The target is an actinomycete transcriptional regulator of the PucR family, possibly a single domain of the full protein. Its site is a mostly helical surface with exposed aromatic and polar side chains, and the binder is a nanobody.

Target sequence: MSPSKDLLRTAEVFLDAGGVASIAAAHLHVHRTTLYYRLSRITETTGLDLQDGLDRLTLHLAIKAAKVCGYL

Starting nanobody: EVQLQESGGGLVQAGGSLRLSCAASGRTFSIEIMGWFRQAPGKEREFVAEIRSSDGSTYYADSVKGRFTISRDNAKNTVYLQMNSLKPEDTAVYYCAAPPRPNLLKFYWGQGTQVTVSS

Residues are numbered sequentially along each chain, not by an antibody scheme. All structures and outcomes are computed predictions, untested by experiment.

In the starting model, binder framework residues F37, R45 and W109 lie against target Y37, and binder F47 covers target H31 and T33. In CDR2, E50 hydrogen bonds to target H31 and T33, while Y59 rests on H31. In CDR3, L104 meets target F14 and Y36, L105 meets target D49 and Q51, and F107 spans target T33, Y36 and Y37. Mutations are always in the binder. Each variant is built on the running best, initially the starting design, and replaces it only if it is predicted to bind better.

The E50N/Y59G variant is predicted to lose much of its affinity for the target. No reliable binding pose emerges. N50 is shorter than glutamate and uncharged, and G59 has no ring, so both CDR2 contacts with target H31 are plausibly weakened at once.

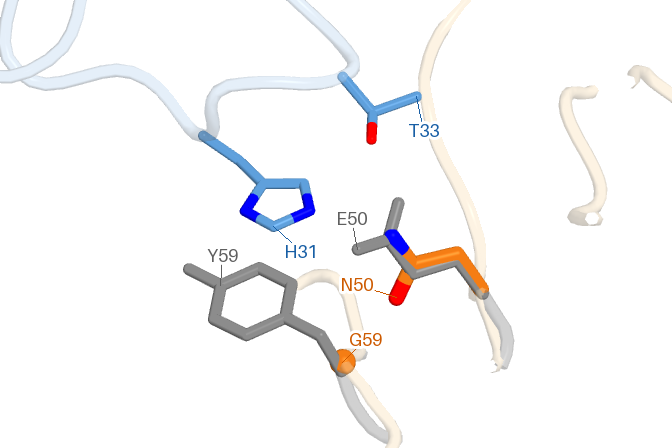
E50N and Y59G are laid onto the earlier design's pose near target H31 and T33, with old side chains in gray, new ones in orange and target residues in blue. Each close-up shows one of several predicted models, with close polar atoms joined by dashes; some don't hold up in repeat predictions, and the text doesn't count them.

If the binder takes on I33H and F107I, its predicted engagement with the target is impaired. The model cannot place this variant with confidence. Binder I33, in CDR1, has no stable contact to lose, so suspicion falls on F107I, which removes a flat ring from target T33, Y36 and Y37.

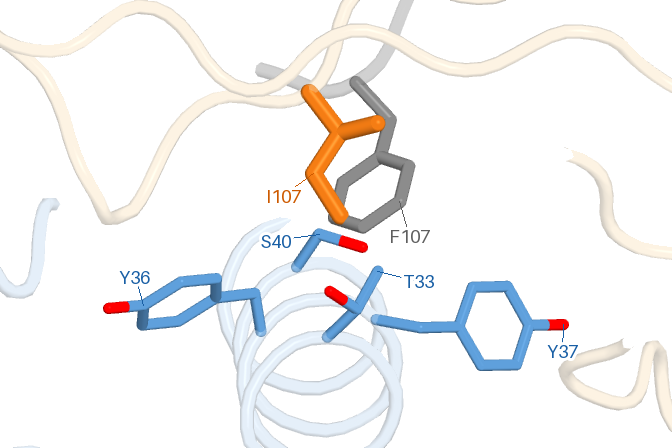
F107I is shown with target T33, Y36, Y37 and S40.

Placed in the running best, P99Q and L105M appear favorable to predicted binding. In CDR3, P99 only grazes target T33, whereas Q99 hydrogen bonds to target R32, which also gains a salt bridge from binder E50 and a hydrogen bond from the binder P102 backbone. M105 trades leucine's contact with target D49 for F14, Y36, L39, S40 and L50, while keeping Q51. Flexible, unbranched methionine probably fits this largely hydrophobic patch better, although either mutation could account for the gain. Both are carried forward.

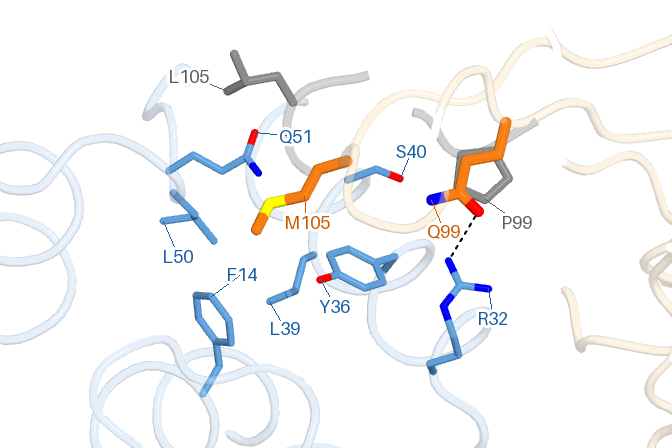
L105M and P99Q are shown with target F14, R32, Y36, L39, S40, L50 and Q51.

The sequence containing N103H and F107S binds far more loosely in the model. It has no dependable pose. N103, in CDR3, hydrogen bonds to target Q51 through its backbone, which histidine could in principle also do. The likelier cause is that small, polar S107 cannot cover the two target tyrosines as phenylalanine does.

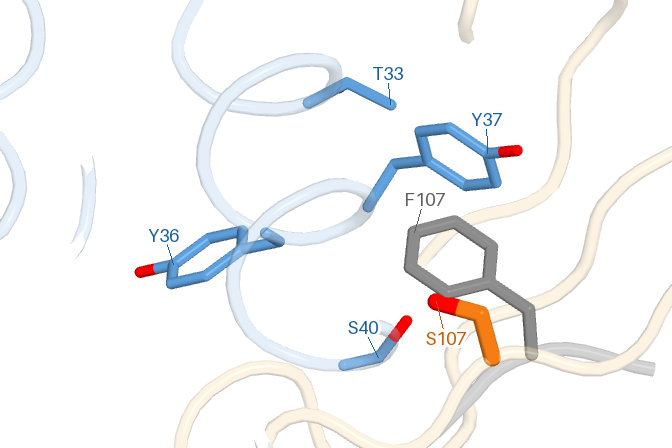
F107S is shown with target T33, Y36, Y37 and S40.

The Q99D/P102S variant is expected to show much weaker binding than the running best. Both positions lose their hydrogen bonds to target R32, and the binder N103 backbone releases target Q51. Aspartate forms no steady contact despite its complementary charge. Its shorter reach, or a looser CDR3 without the proline, may be responsible.

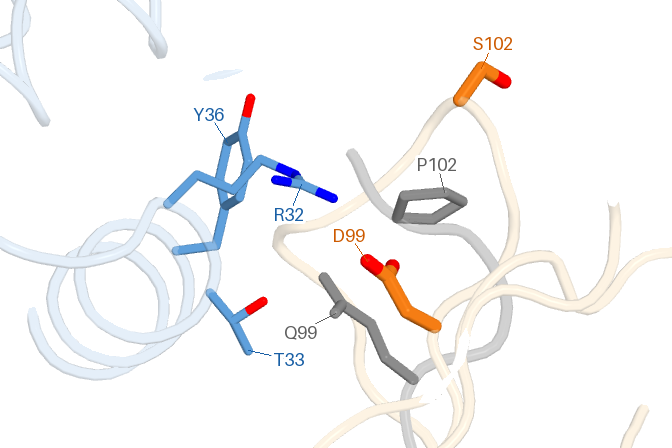
Q99D and P102S are shown with target R32, T33 and Y36.

With Y59F and L104I, predicted binding is probably indistinguishable from that of the running best. F59 rests on target H31 as tyrosine does, suggesting that the hydroxyl adds little. I104, like leucine in this design, only brushes target Y36 and Q51. Neither mutation is kept.

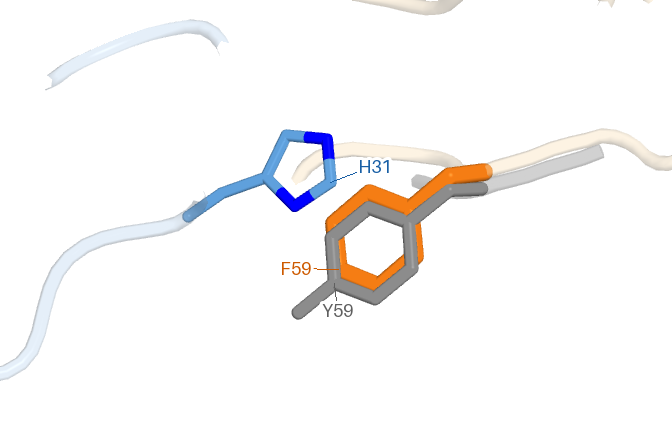
Y59F is shown with target H31.

The Y59D/N103Y variant is predicted to keep roughly the affinity of the running best. D59 stays against target H31, hydrogen bonds to it and forms a salt bridge with target R32. Binder E44 pairs with target R38 but nears the like-charged target D6, and the binder F47 backbone bonds to target T34. Meanwhile, Y103 loses the backbone bond to target Q51, binder E50 leaves H31, and binder Q99 releases R32. Gains and losses seem to cancel, and the running best stands.

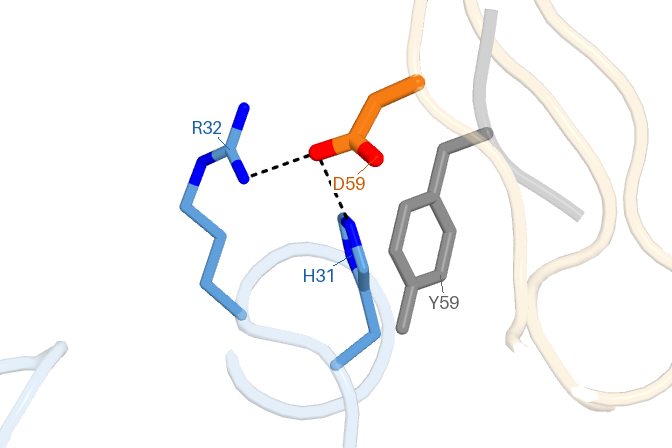
Y59D is shown with target H31 and R32.

If the binder takes on E50Y and Y59K, its engagement with the target is expected to be severely impaired. No credible complex is obtained. Y50 removes the carboxylate that serves target H31, R32 and T33, and K59 replaces the ring on H31 with a positive charge that R32 may repel.

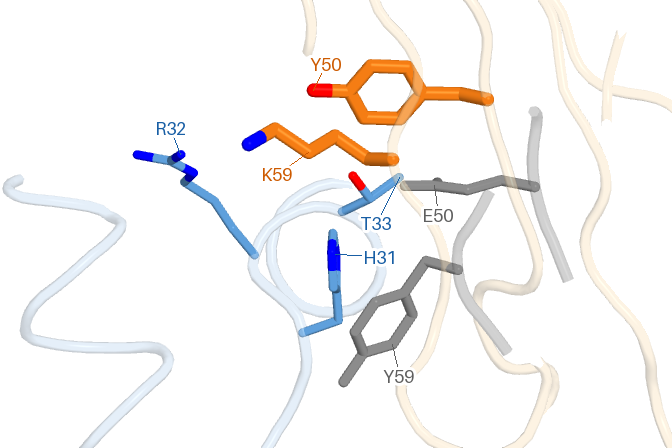
E50Y and Y59K are shown with target H31, R32 and T33.

In the running best, E50Y together with M105I seems strongly unfavorable to predicted binding. The pose is uncertain. Besides the loss of the carboxylate, the shorter, branched I105 may fail to follow methionine into the patch around target F14, L39 and L50, but the two effects cannot be separated.

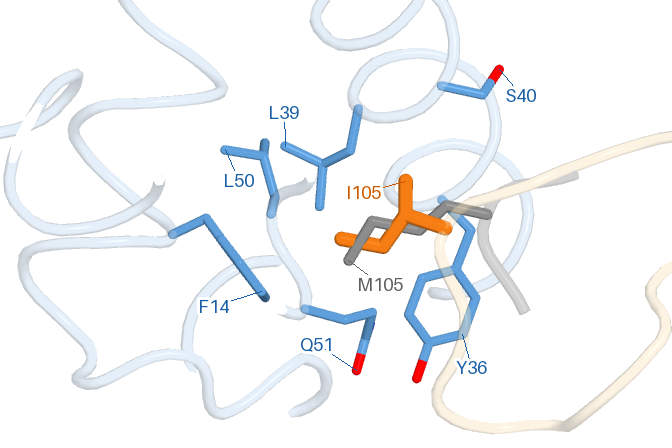
M105I is shown with target F14, Y36, L39, S40, L50 and Q51.

The sequence containing E50Y and P102W is modelled as binding more loosely. Here a pose survives, with Y50 lying against target H31 and T33 but making none of glutamate's hydrogen bonds or its salt bridge. W102 only skims target Q51, and binder positions 99 and 102 both release target R32. Binder N103 and L104 gain some packing, while binder F37 and F47 lose some. Bulk at position 50 appears to be a poor substitute for polar bonds.

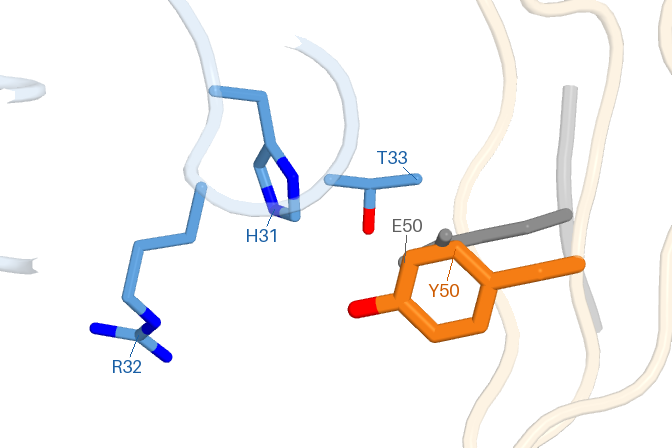
E50Y is shown with target H31, R32 and T33.

The E50T/F107I variant is expected to bind far more weakly than the running best. The model finds no convincing placement. T50 is probably too short to bridge target H31 and T33, and I107 lacks the ring that lies on the target tyrosines, so both sides of T33 are disturbed.

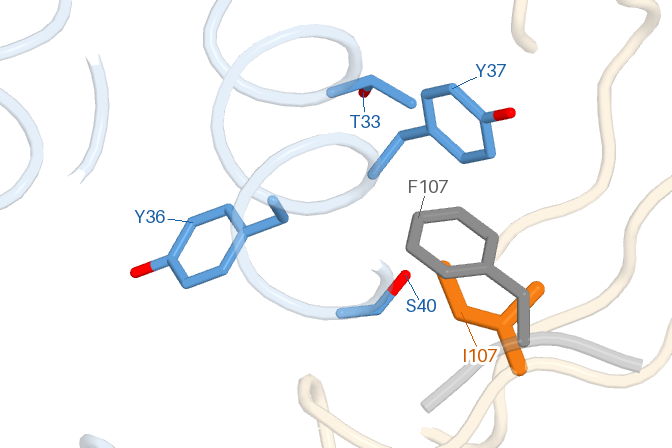
F107I is laid onto the earlier design's pose beside target T33, Y36, Y37 and S40.

For Y59K with F107Y, the prediction is much looser binding. The binder has no well-defined position on the target. Y107 keeps the ring but adds a hydroxyl for which there may be no room. Since K59 also puts a positive charge near target H31 and R32, the loss cannot be assigned to the tyrosine alone.

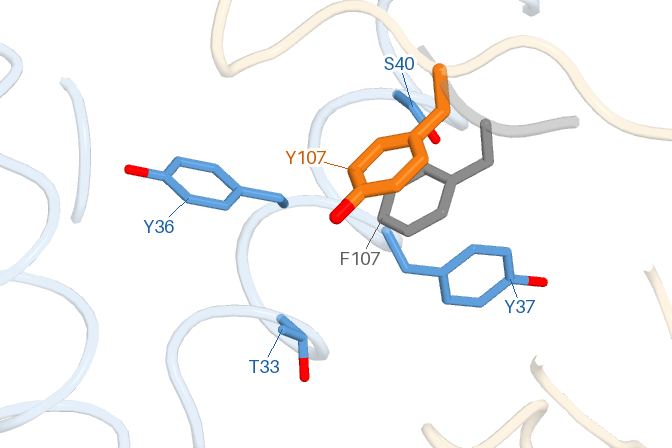
F107Y is shown with target T33, Y36, Y37 and S40.

The Y59W/F107G variant is predicted to suffer a large loss of affinity. Its pose is unresolved. G107 removes the whole side chain from target T33, Y36 and Y37, which is the more obvious explanation, and whether the larger W59 could fit against target H31 remains open.

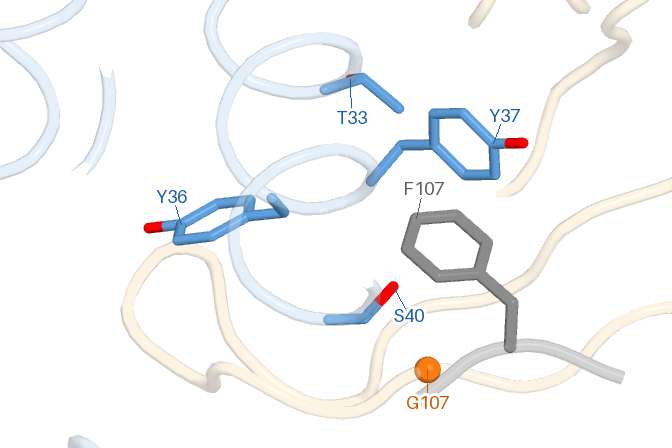
F107G is shown with target T33, Y36, Y37 and S40.

If the binder takes on Q99H and N103R, the model indicates impaired engagement. R103 keeps the backbone bond to target Q51, but H99 gives up the hydrogen bond to target R32 and only grazes target T33. R32 also loses its bonds to binder E50 and P102. A like-charge approach between binder R52 and R32 disappears too, apparently without offsetting the losses.

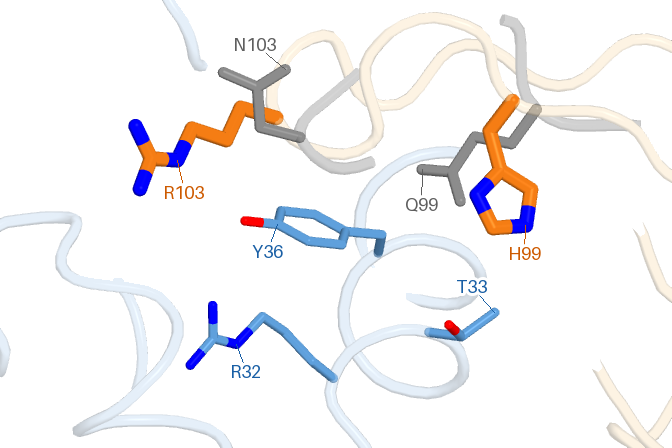
N103R and Q99H are shown with target R32, T33 and Y36.

It seems that G56D and R101G, placed in the running best, are favorable to predicted binding. Neither position 56 in CDR2 nor position 101 in CDR3 holds a steady contact before or after. Binder L104 now packs against target Y36, while binder E50, Q99 and P102 all lose their bonds to target R32, so those bonds are evidently not essential. The contacts do not explain the gain, although altered loop shape or a more negative charge could contribute. Both mutations are carried forward.

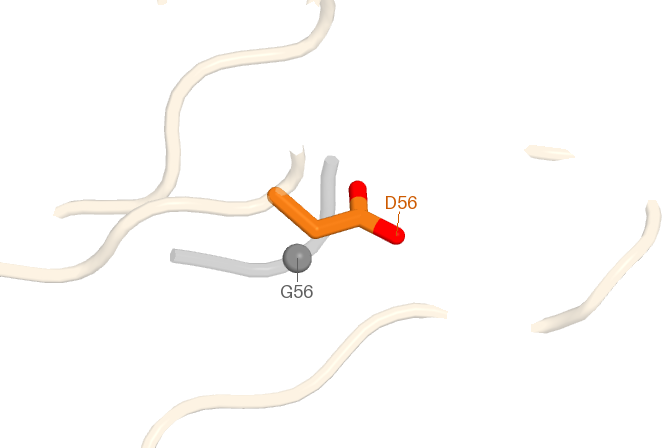
G56D is shown with no target residue close enough to be drawn.

The sequence containing Y59S and L104V binds more loosely according to the model. S59 hydrogen bonds to target H31 but no longer packs against it, binder E50 loses H31, and the shorter V104 hardly reaches target Y36. Restored bonds to target R32 and a new one from binder N103 to Y36 do not compensate, which suggests that close packing on H31 or Y36 matters more.

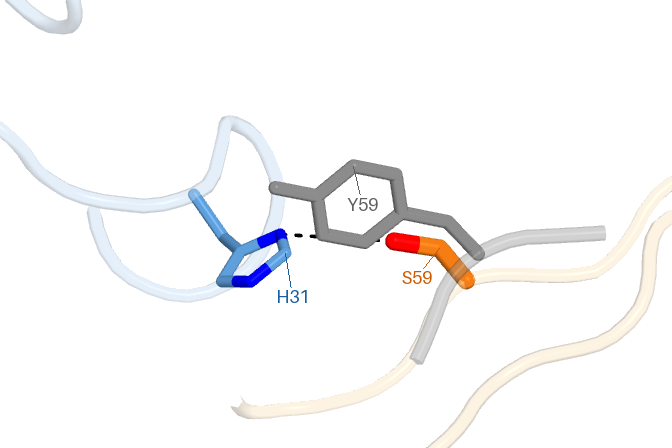
Y59S is shown with target H31.

The F29S/P102Y variant is expected to show stronger binding than the running best. Position 29, in CDR1, has no stable target contact with either side chain, and Y102 adds only a glancing one with target Q51. The effect may be indirect, through loop conformation, as the contacts offer little explanation. This variant becomes the running best.

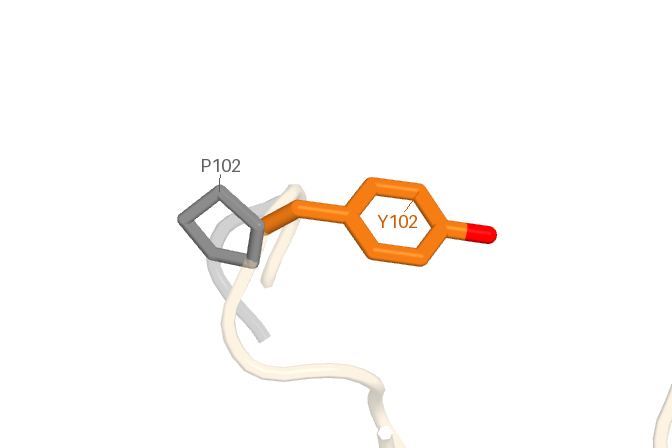
P102Y is shown with no target residue close enough to be drawn.

With I33M and L104G, predicted binding is probably looser. Binder M33 grazes target T33 just as isoleucine does, but G104 gives up the packing on target Y36, and binder N103 no longer packs on target Q51. Binder M105 picks up Y36 and binder R52 hydrogen bonds to T33, yet neither seems to make up for the missing leucine.

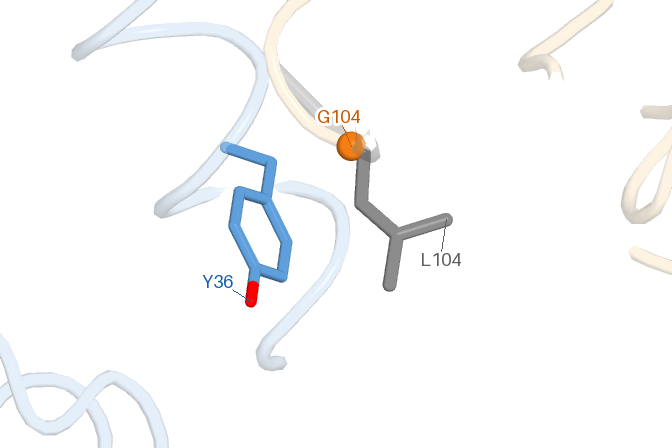
L104G is shown with target Y36.

The Y102Q/F107V variant is predicted to lose affinity by a wide margin. No trustworthy pose remains. Y102 has only a marginal contact with target Q51, whereas F107 now covers target T33, Y36, Y37 and S40. Valine's inability to span that surface is the likelier cause.

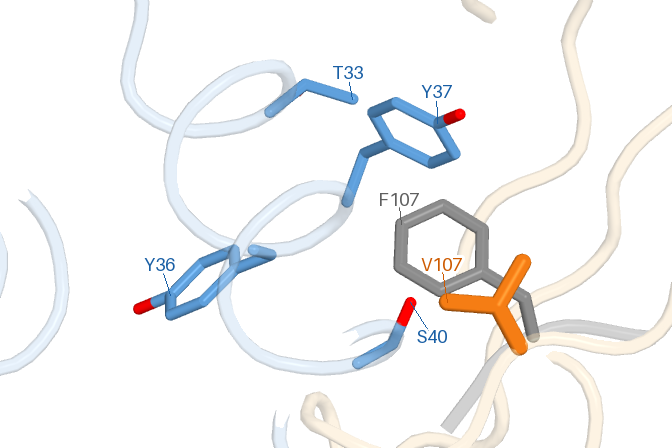
F107V is shown with target T33, Y36, Y37 and S40.

The best design overall carries F29S, G56D, P99Q, R101G, P102Y and L105M. It is predicted to bind far better than the starting design, with a confidently modelled interface.

Final nanobody: EVQLQESGGGLVQAGGSLRLSCAASGRTSSIEIMGWFRQAPGKEREFVAEIRSSDDSTYYADSVKGRFTISRDNAKNTVYLQMNSLKPEDTAVYYCAAQPGYNLMKFYWGQGTQVTVSS

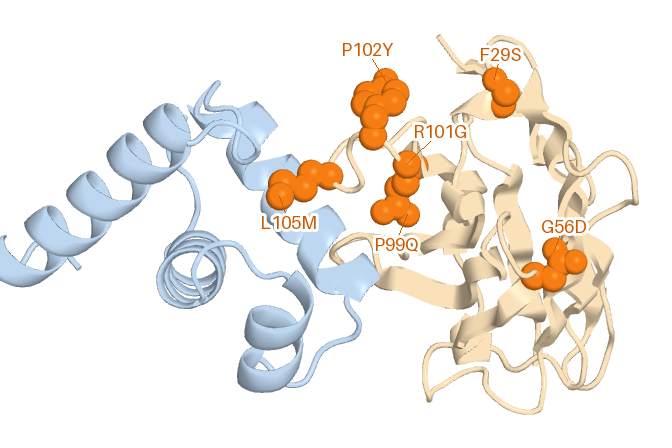
The final complex is shown with the target in pale blue, the binder in pale orange and side chains that differ from the start as orange spheres.

For this target, the predictions favor phenylalanine at binder position 107, covering target T33, Y36, Y37 and S40, and glutamate at position 50, hydrogen bonding to target H31 and T33. Every variant that replaces either fares worse, though always alongside a second mutation. The framework completes the interface, with F37, R45 and W109 on target Y37, F47 on target H31 and T33, and E44 in a salt bridge with target R41. In CDR3, the predictions favor methionine at 105 for the hydrophobic patch of target F14, L39 and L50, a leucine-sized side chain at 104 for target Y36, and asparagine at 103 for target Q51. Position 59 accepts tyrosine, phenylalanine or aspartate, each of which packs against target H31.

The predictions argue against any substitution tried at 50 or 107, against shrinking 104, and more tentatively against lysine at 59. Bonds to target R32 appear optional, and loop positions with little direct contact are worth varying, since they can improve predicted binding while the central contacts stay in place.